# A nanobody against a YgiT-type zinc finger protein

The target, a YgiT-type zinc finger domain-containing protein from Cyanophyceae: MLPISQCIICSGNLKEQKLTEIVRGAGNTATLTVEALVCQKCGERYYHADVVRKLEEIKAKLERQDTDDFVLVGQSFSVN

The starting nanobody: QVQLQESGGGLVQAGGSLRLSCAASGNTSGIFFMGWYRQAPGKERELVAGIFSDGSTKYADSVKGRFTISRDNAKNTVYLQMNSLKPEDTAVYYCAVGSYSPSLGLLGVFYWGQGTQVTVSS

The two are predicted to dock like this:
């Protein structure tokens, strides 16, 4: 939990929200729900460093194709 | 990731001065904000002063005219000059850095120092 209540950019109120984030690597996509503070005035999003470390770990797993603990939810195709 | 090293706190008499320093290291290319928050016991952490990458500054009303924030871009270091200190300024002061994550394209990643105690005696 980030210990701030006002947006640094615009001084609007920050509200804790769960967001679906998309991580891409090696032609694959993973999604997960994370907590963030979202400015109710300008929409700026603020993340704790722990969340960012988790997203970076997921990106690294995608890059090395270490996805055994991920759940397959769909496929992507290249179009000629 | 960004690592922060704080220094400069301590005990001072009312009316005195202190200068806080915070050096950022690691992946500093995405830093858009460096500043100081403070937290007194039983209170929420509040912004004291901040400086943005464009050089603009922001101050809490309670410190305007007494505190000055500055930055040495070559050292990725922010300084808070605190003059005319009052007992009400007694708190733990935390360096804060706001950064983008270029590898993820994320905005608004926050890093915090471990805090340094400032005590102003009457």
């Amino acid at each position: 939990m980030l210990p701030i209540s006002q947006c640094i950019i615009c001084s609007g109120n920050l509200k804790e929200q769960k967001l679906t984030e998309i991580v891409r690597g090696a032609g694959n996509t993973a999604t997960l729900t994370v907590e963030a503070l979202v400015c109710q005035k300008c929409g700026e999003r603020y993340y704790h460093a722990d969340v960012v470390r988790k997203l970076e770990e997921i990106k690294a797993k995608l890059e090395r194709q270490d996805t055994d603990d991920f759940v397959l939810v769909g496929q992507s195709f290249s179009v000629n | 990731q960004v690592q922060l090293q704080e220094s400069g706190g301590g005990l001072v008499q009312a009316g005195g001065s202190l200068r806080l320093s915070c050096a950022a290291s690691g992946n500093t290319s995405g830093i858009f904000f460096m500043g100081w928050y403070r937290q007194a016991p039983g209170k929420e952490r509040e912004l004291v002063a901040g400086i943005f990458s464009d050089g603009s500054t922001k101050y809490a009303d309670s410190v305007k005219g007494r505190f000055t924030i500055s930055r040495d871009n070559a050292k990725n270091t922010v300084y808070l000059q605190m003059n005319s200190l009052k007992p009400e300024d007694t708190a733990v002061y935390y360096c804060a850095v706001g950064s983008y994550s270029p590898s993820l394209g994320l905005l608004g990643v926050f890093y915090w120092g471990q805090g340094t105690q400032v005590t102003v005696s009457s």

The site spans the target's N-terminal loop, a strand carrying Tyr46 and Tyr47, and a helix running from Ala49. The binder's CDR3 loop pairs with the strand and rests against the helix, while CDR1, CDR2 and the framework meet the N-terminal loop. Numbering is sequential along each chain and follows no antibody scheme.

All structures here are computed rather than measured, so every effect on binding is a prediction.

## CDR3 and the CDR2 flank

What does Ser101Ile + Leu104Glu + Val109Trp do in CDR3? Computed binding goes down. In the starting binder, Leu104 lies against target Leu55, Glu56 and Lys59, Val109 covers target Val52, and Ser101 only grazes the helix. The variant has no reliable pose. A negative charge near target Glu56 or crowding by tryptophan could be responsible, but the trial cannot separate them.

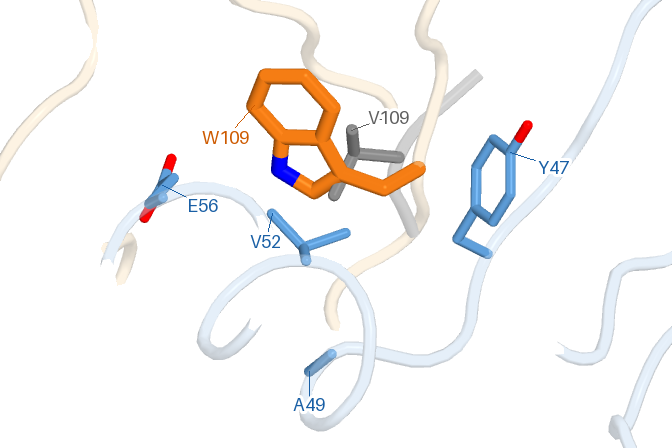
Val109Trp near target Tyr47, Ala49, Val52 and Glu56, with the old side chain gray, the new one orange and target residues blue. Each close-up shows one of several predicted models, with close polar atoms joined by dashes; a bond that most other predictions lack is treated as absent in the text.

How does Lys58Tyr in CDR2 fare? It is predicted to be damaging. The lysine hydrogen-bonds to target Ser11, a contact that a stiffer aromatic side chain may be unable to reproduce. The variant cannot be placed with confidence, so this remains an inference.

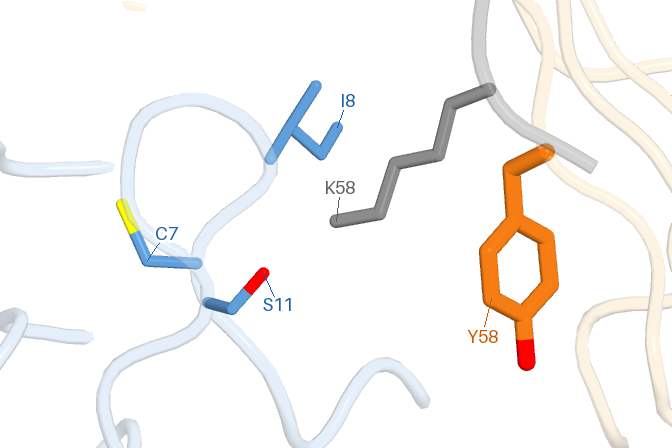
Lys58Tyr beside target Cys7, Ile8 and Ser11.

What follows from Leu104Glu + Val109Leu + Phe110Trp in CDR3? The combination lowers computed binding. It alters the same two helix contacts along with binder Phe110, which packs against target Ile8 and Tyr46 and bonds backbone to backbone with Tyr47. No dependable pose emerges, and no single replacement can be blamed.

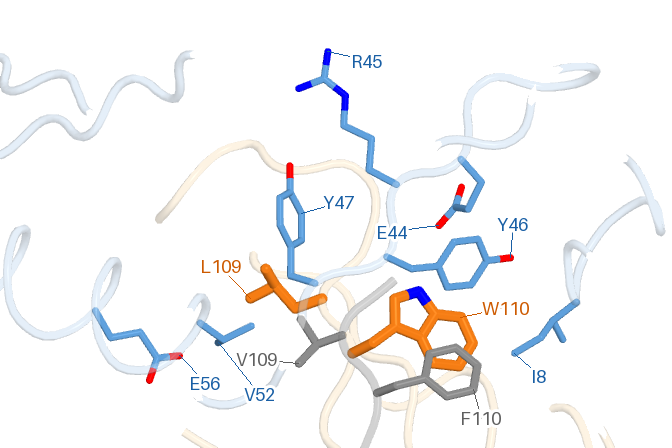
Phe110Trp and Val109Leu among target residues including Ile8, Tyr46, Tyr47 and Val52.

Which way does Leu107Arg in CDR3 move computed binding? It goes up. The leucine only brushes target Glu44 and Tyr47, whereas the long, positively charged arginine forms a salt bridge with Glu44. That pairing probably puts an underused position to work, and the variant becomes the running best.

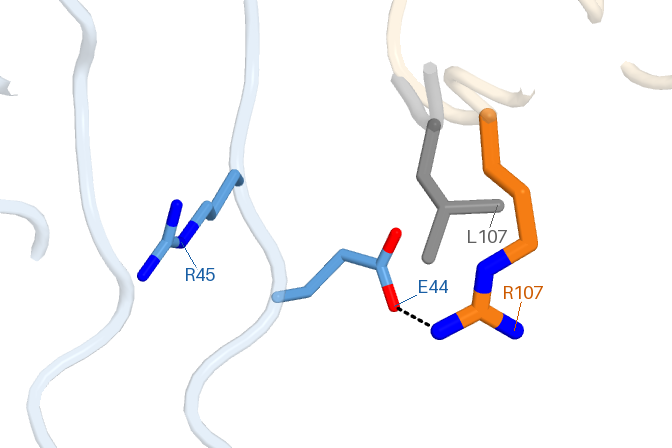
Leu107Arg with target Glu44 and Arg45.

## Around target Ile8

What is the effect of Phe52Pro in CDR2? Computed binding drops sharply. The phenylalanine ring gives target Ile8 a broad hydrophobic partner. Proline removes that surface and restricts the backbone, and either could matter, though the variant's pose is too uncertain to tell.

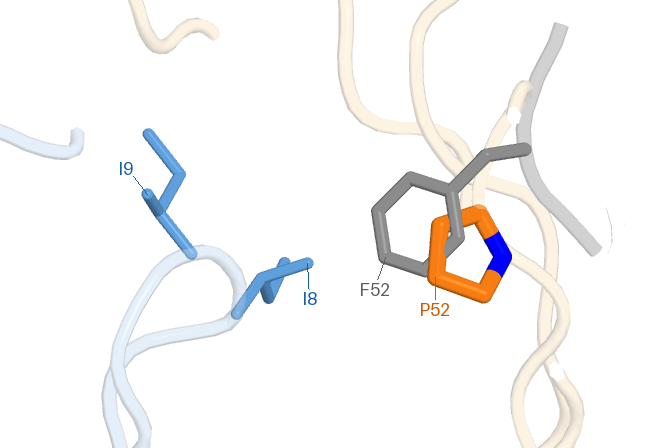
Phe52Pro next to target Ile8 and Ile9.

What happens with Gly98Ala, at the base of CDR3? It is predicted to be highly advantageous and joins Arg107 in the running best. Glycine makes no consistent target contact, and alanine only skims target Ile8. Elsewhere, however, binder Leu104 gains packing against target Val52, and binder Leu106 against target Leu55. The methyl group may act indirectly, steadying the loop in a shape that fits the helix.

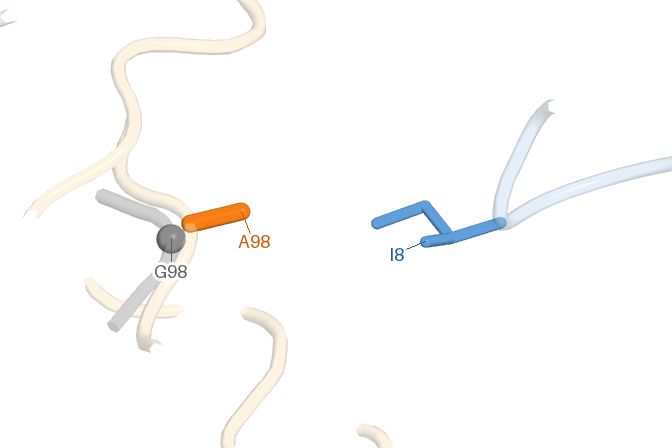
Gly98Ala near target Ile8.

## CDR3 along the target strand

How does the design respond to Gly108Gln? Computed binding goes far down. Glycine's backbone hydrogen bond to target Tyr47 survives, and glutamine adds a hydrogen bond to target Glu44 and packing against Tyr46. These contacts do not explain the loss. Accommodating a side chain here may strain the loop.

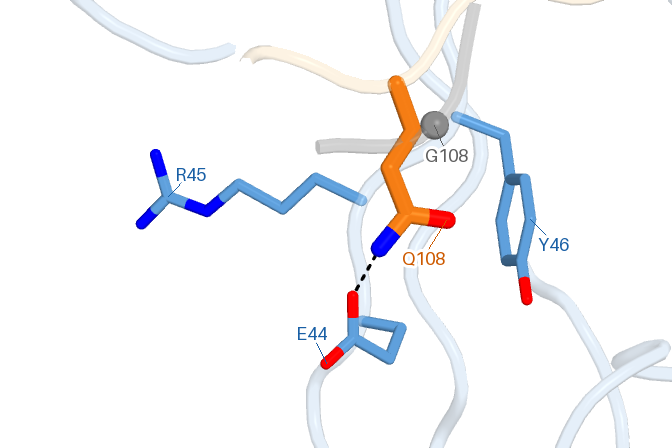
Gly108Gln against target Glu44, Arg45 and Tyr46.

And Gly108Pro, at the same position? This is predicted to be severely damaging, and the variant finds no convincing pose. Proline lacks an amide hydrogen and cannot adopt many backbone angles open to glycine, so it plausibly disturbs the pairing with target Tyr47.

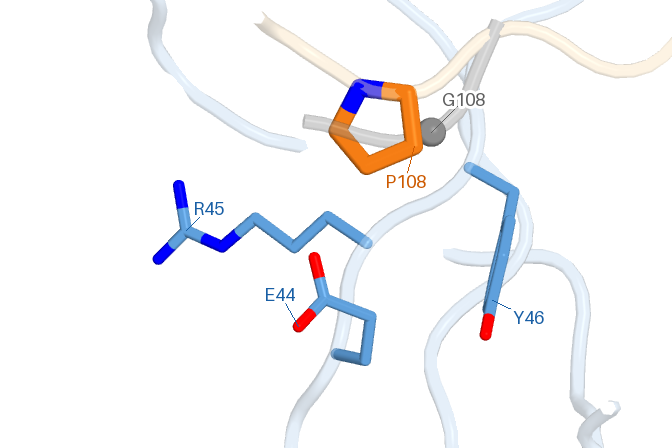
Gly108Pro with target Glu44, Arg45 and Tyr46.

What comes of Ser103Arg + Gly108Gln + Phe110Leu? Together they bring computed binding down. Where serine hardly reaches target Lys59, Arg103 packs against it and forms a salt bridge with target Glu63. Gln108 again meets target Glu44 and Tyr46. Leu110 holds the strand but gives up phenylalanine's contacts with target Leu2, Ile4 and Ile8, and binder Leu106 loses its packing too. Given its effect alone, the glutamine is the leading suspect.

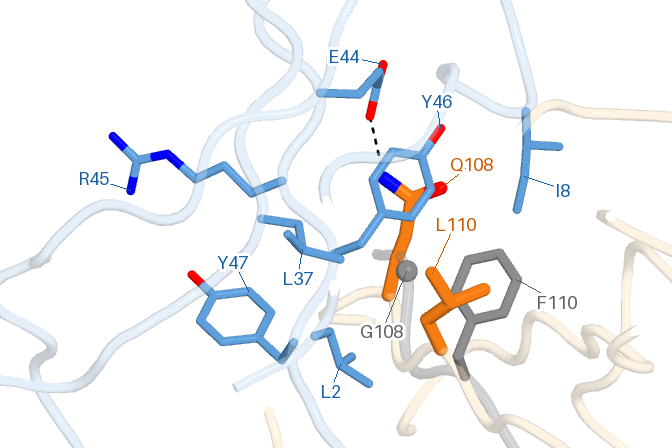
Phe110Leu and Gly108Gln among target residues including Leu2, Ile8, Glu44, Tyr46 and Tyr47.

What difference does the added hydroxyl of Phe110Tyr make? Computed binding falls steeply. The backbone bond to target Tyr47 remains, but the ring leaves target Leu2, Ile4 and Ile8 to lie against Leu37, Tyr46, Tyr47 and His48. The polar hydroxyl may suit the original hydrophobic patch poorly, and new framework hydrogen bonds to the target's N-terminal loop do not make up the difference.

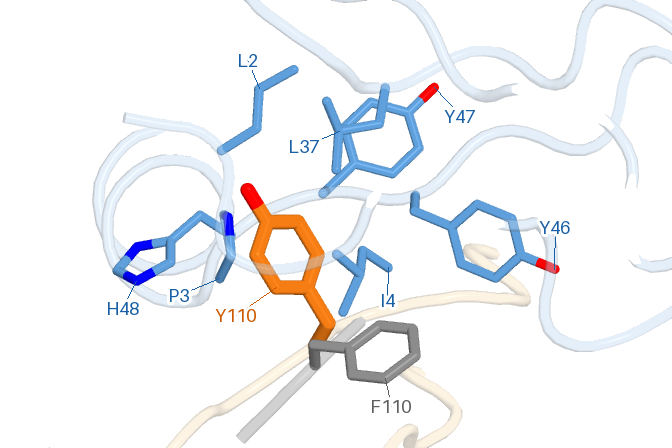
Phe110Tyr with target residues including Leu2, Ile4, Leu37, Tyr46 and His48.

## CDR3 against the target helix

How does Tyr111Val turn out? The prediction is that it is very damaging. Tyrosine rests on target Ala49, which the shorter valine scarcely reaches. Binder Leu104 and Leu106 also lose their respective contacts with target Val52 and Leu55, suggesting that the ring helps seat the wider loop.

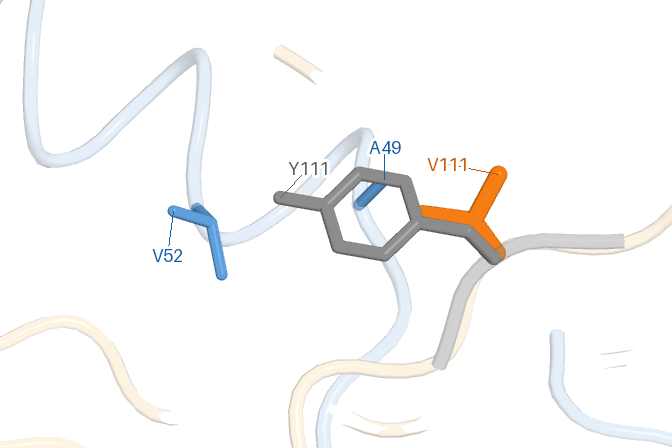
Tyr111Val beside target Ala49 and Val52.

What does Leu106Pro bring? It sends computed binding far down. Leucine packs against target Tyr47 and Leu55, spanning strand and helix, while proline makes no lasting contact. Binder Arg107 also switches its salt bridge from target Glu44 to Glu21, as though the loop rearranges without its hydrophobic anchor.

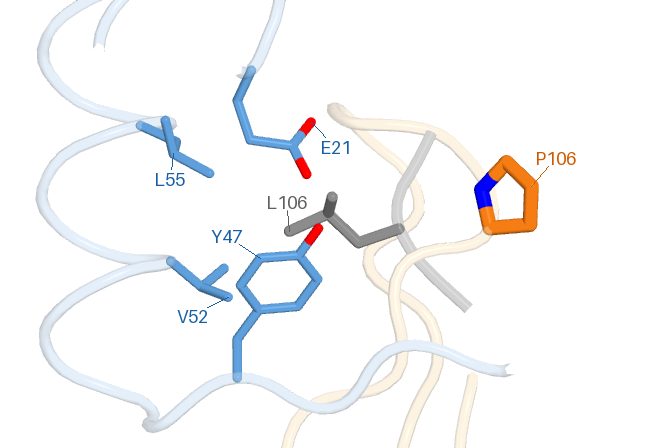
Leu106Pro near target Glu21, Tyr47, Val52 and Leu55.

What about Leu106Arg? It too is predicted to be strongly damaging. Arginine abandons target Tyr47 and Leu55 for a glancing contact with Glu44, and binder Arg107 again moves to target Glu21. Since rigid and flexible replacements both fare badly, lost hydrophobic packing is the likely common cause.

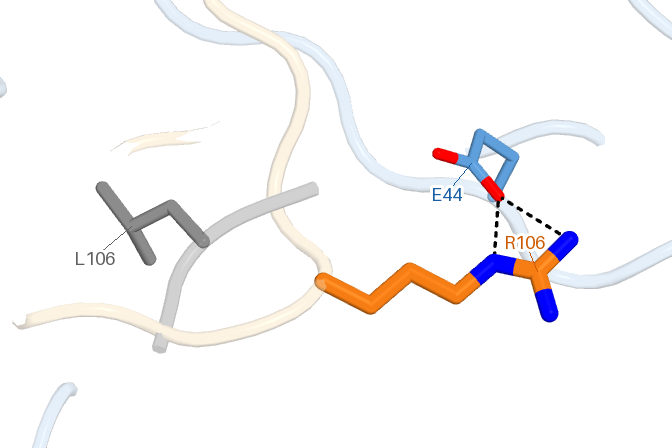
Leu106Arg near target Glu44, with the old binder laid onto the new pose.

## Strand pairing and its surroundings

Where does Arg107Leu + Val109Thr + Phe110Gly take computed binding? Down, by a large margin. The salt bridge to target Glu44 disappears, as does the packing of binder Phe110. The strand pairing also shifts, with binder Leu107 and Thr109 bonding to the backbone of target Tyr47 in place of Gly108. Threonine meets target Tyr46, whereas valine covers Val52. Any of these changes could contribute.

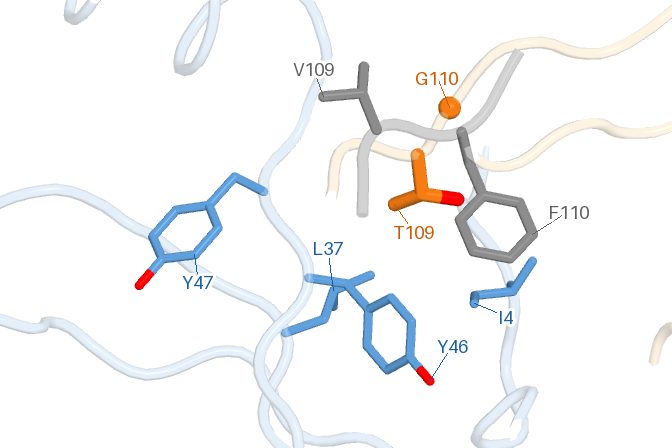
Val109Thr and Phe110Gly near target Ile4, Leu37, Tyr46 and Tyr47, with the old binder overlaid on the new pose.

How does Gly108Asp compare with the running best? Its computed binding is much lower. Aspartate keeps the backbone bond to target Tyr47 and touches Tyr46, but puts a negative charge beside target Glu44, which loses its salt bridge to binder Arg107. Repulsion probably adds to a more general need for glycine here, since uncharged replacements also do poorly.

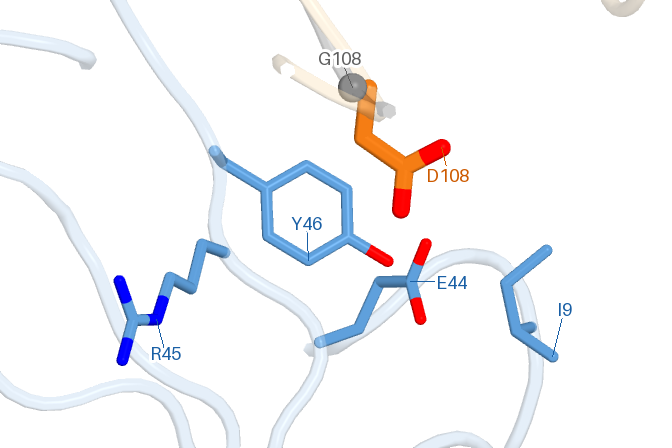
Gly108Asp alongside target Ile9, Glu44, Arg45 and Tyr46.

What results from Gly30Asn + Ser103Arg + Phe110Leu, across CDR1 and CDR3? The set is predicted to be advantageous, and all three enter the running best. Arg103 replaces serine's faint contact with packing against target Lys59 and salt bridges to Glu56 and Glu63. Leu110 covers less than phenylalanine, but keeps target Tyr46 and Tyr47 and adds a backbone bond to Ala49. Binder position 30 has no stable contact before or after. The charge pairing is a plausible source of the gain, although no trial isolates it.

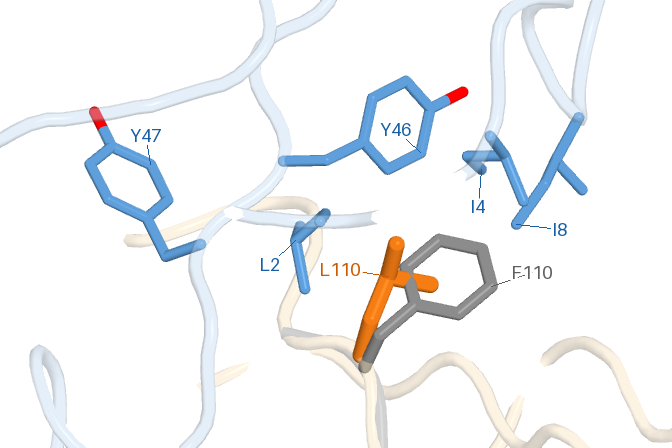
Phe110Leu among target Leu2, Ile4, Ile8, Tyr46 and Tyr47.

What does Leu110Gly then do? Computed binding goes down. Leucine's packing against target Tyr46 and its backbone bonds to Tyr47 and Ala49 give way to light contact with His48 and Ala49. Glycine could in principle make those bonds, so the side chain seems to help hold the backbone in place.

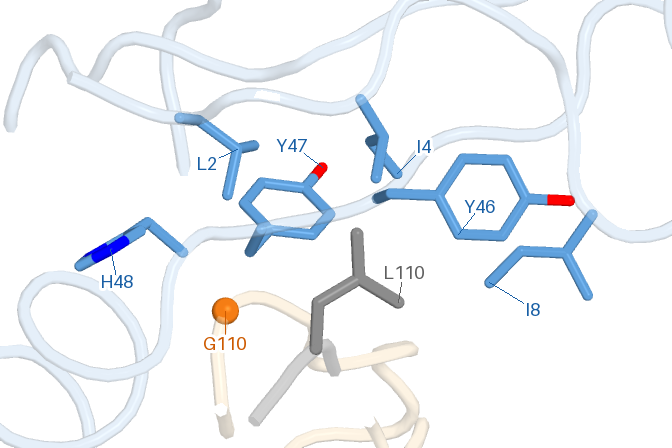
Leu110Gly with target residues including Ile8, Tyr46, Tyr47 and His48.

## The whole interface

The best design overall carries Gly30Asn + Gly98Ala + Ser103Arg + Leu107Arg + Phe110Leu. Its computed binding is far above that of the start, and its interface is modeled with confidence.

Its sequence: QVQLQESGGGLVQAGGSLRLSCAASGNTSNIFFMGWYRQAPGKERELVAGIFSDGSTKYADSVKGRFTISRDNAKNTVYLQMNSLKPEDTAVYYCAVASYSPRLGLRGVLYWGQGTQVTVSS

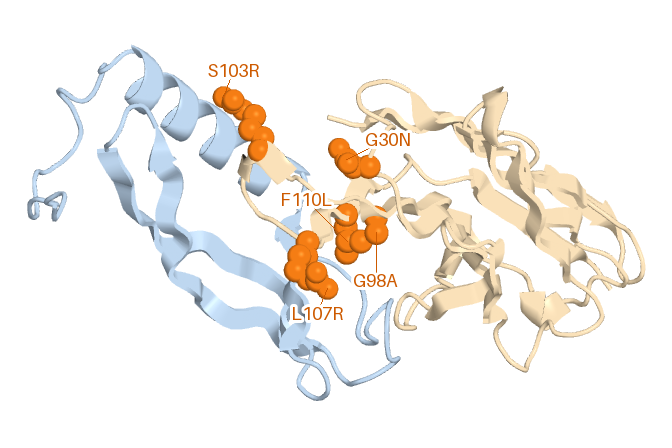
The final complex, with the target pale blue, the binder pale orange and side chains that differ from the start as orange spheres.

The predictions favor a CDR3 that pairs with the backbone of target Tyr47, with glycine at binder position 108 and a hydrophobic leucine or phenylalanine at 110. Binder Leu104, Leu106, Val109 and Tyr111 supply packing along the strand and helix, while alanine at 98 appears to support the loop. Arginine at 107 complements target Glu44. Arginine at 103 reaches target Glu56 and Glu63, though it is tested only in combination.

At the target's N-terminal loop, the models favor keeping the binder's aromatic Phe52 against Ile8 and its Lys58 bonded to Ser11. Binder Phe32, Phe33, Tyr37, Arg45 and Trp112 also pack against this loop, but no trial varies them.

The predictions argue against proline at binder positions 52, 106 and 108, arginine at 106, tyrosine or glycine at 110, and trimming Tyr111 to valine. They also disfavor an acidic group beside target Glu44, and giving up binder Gly108 even when the replacement adds contacts.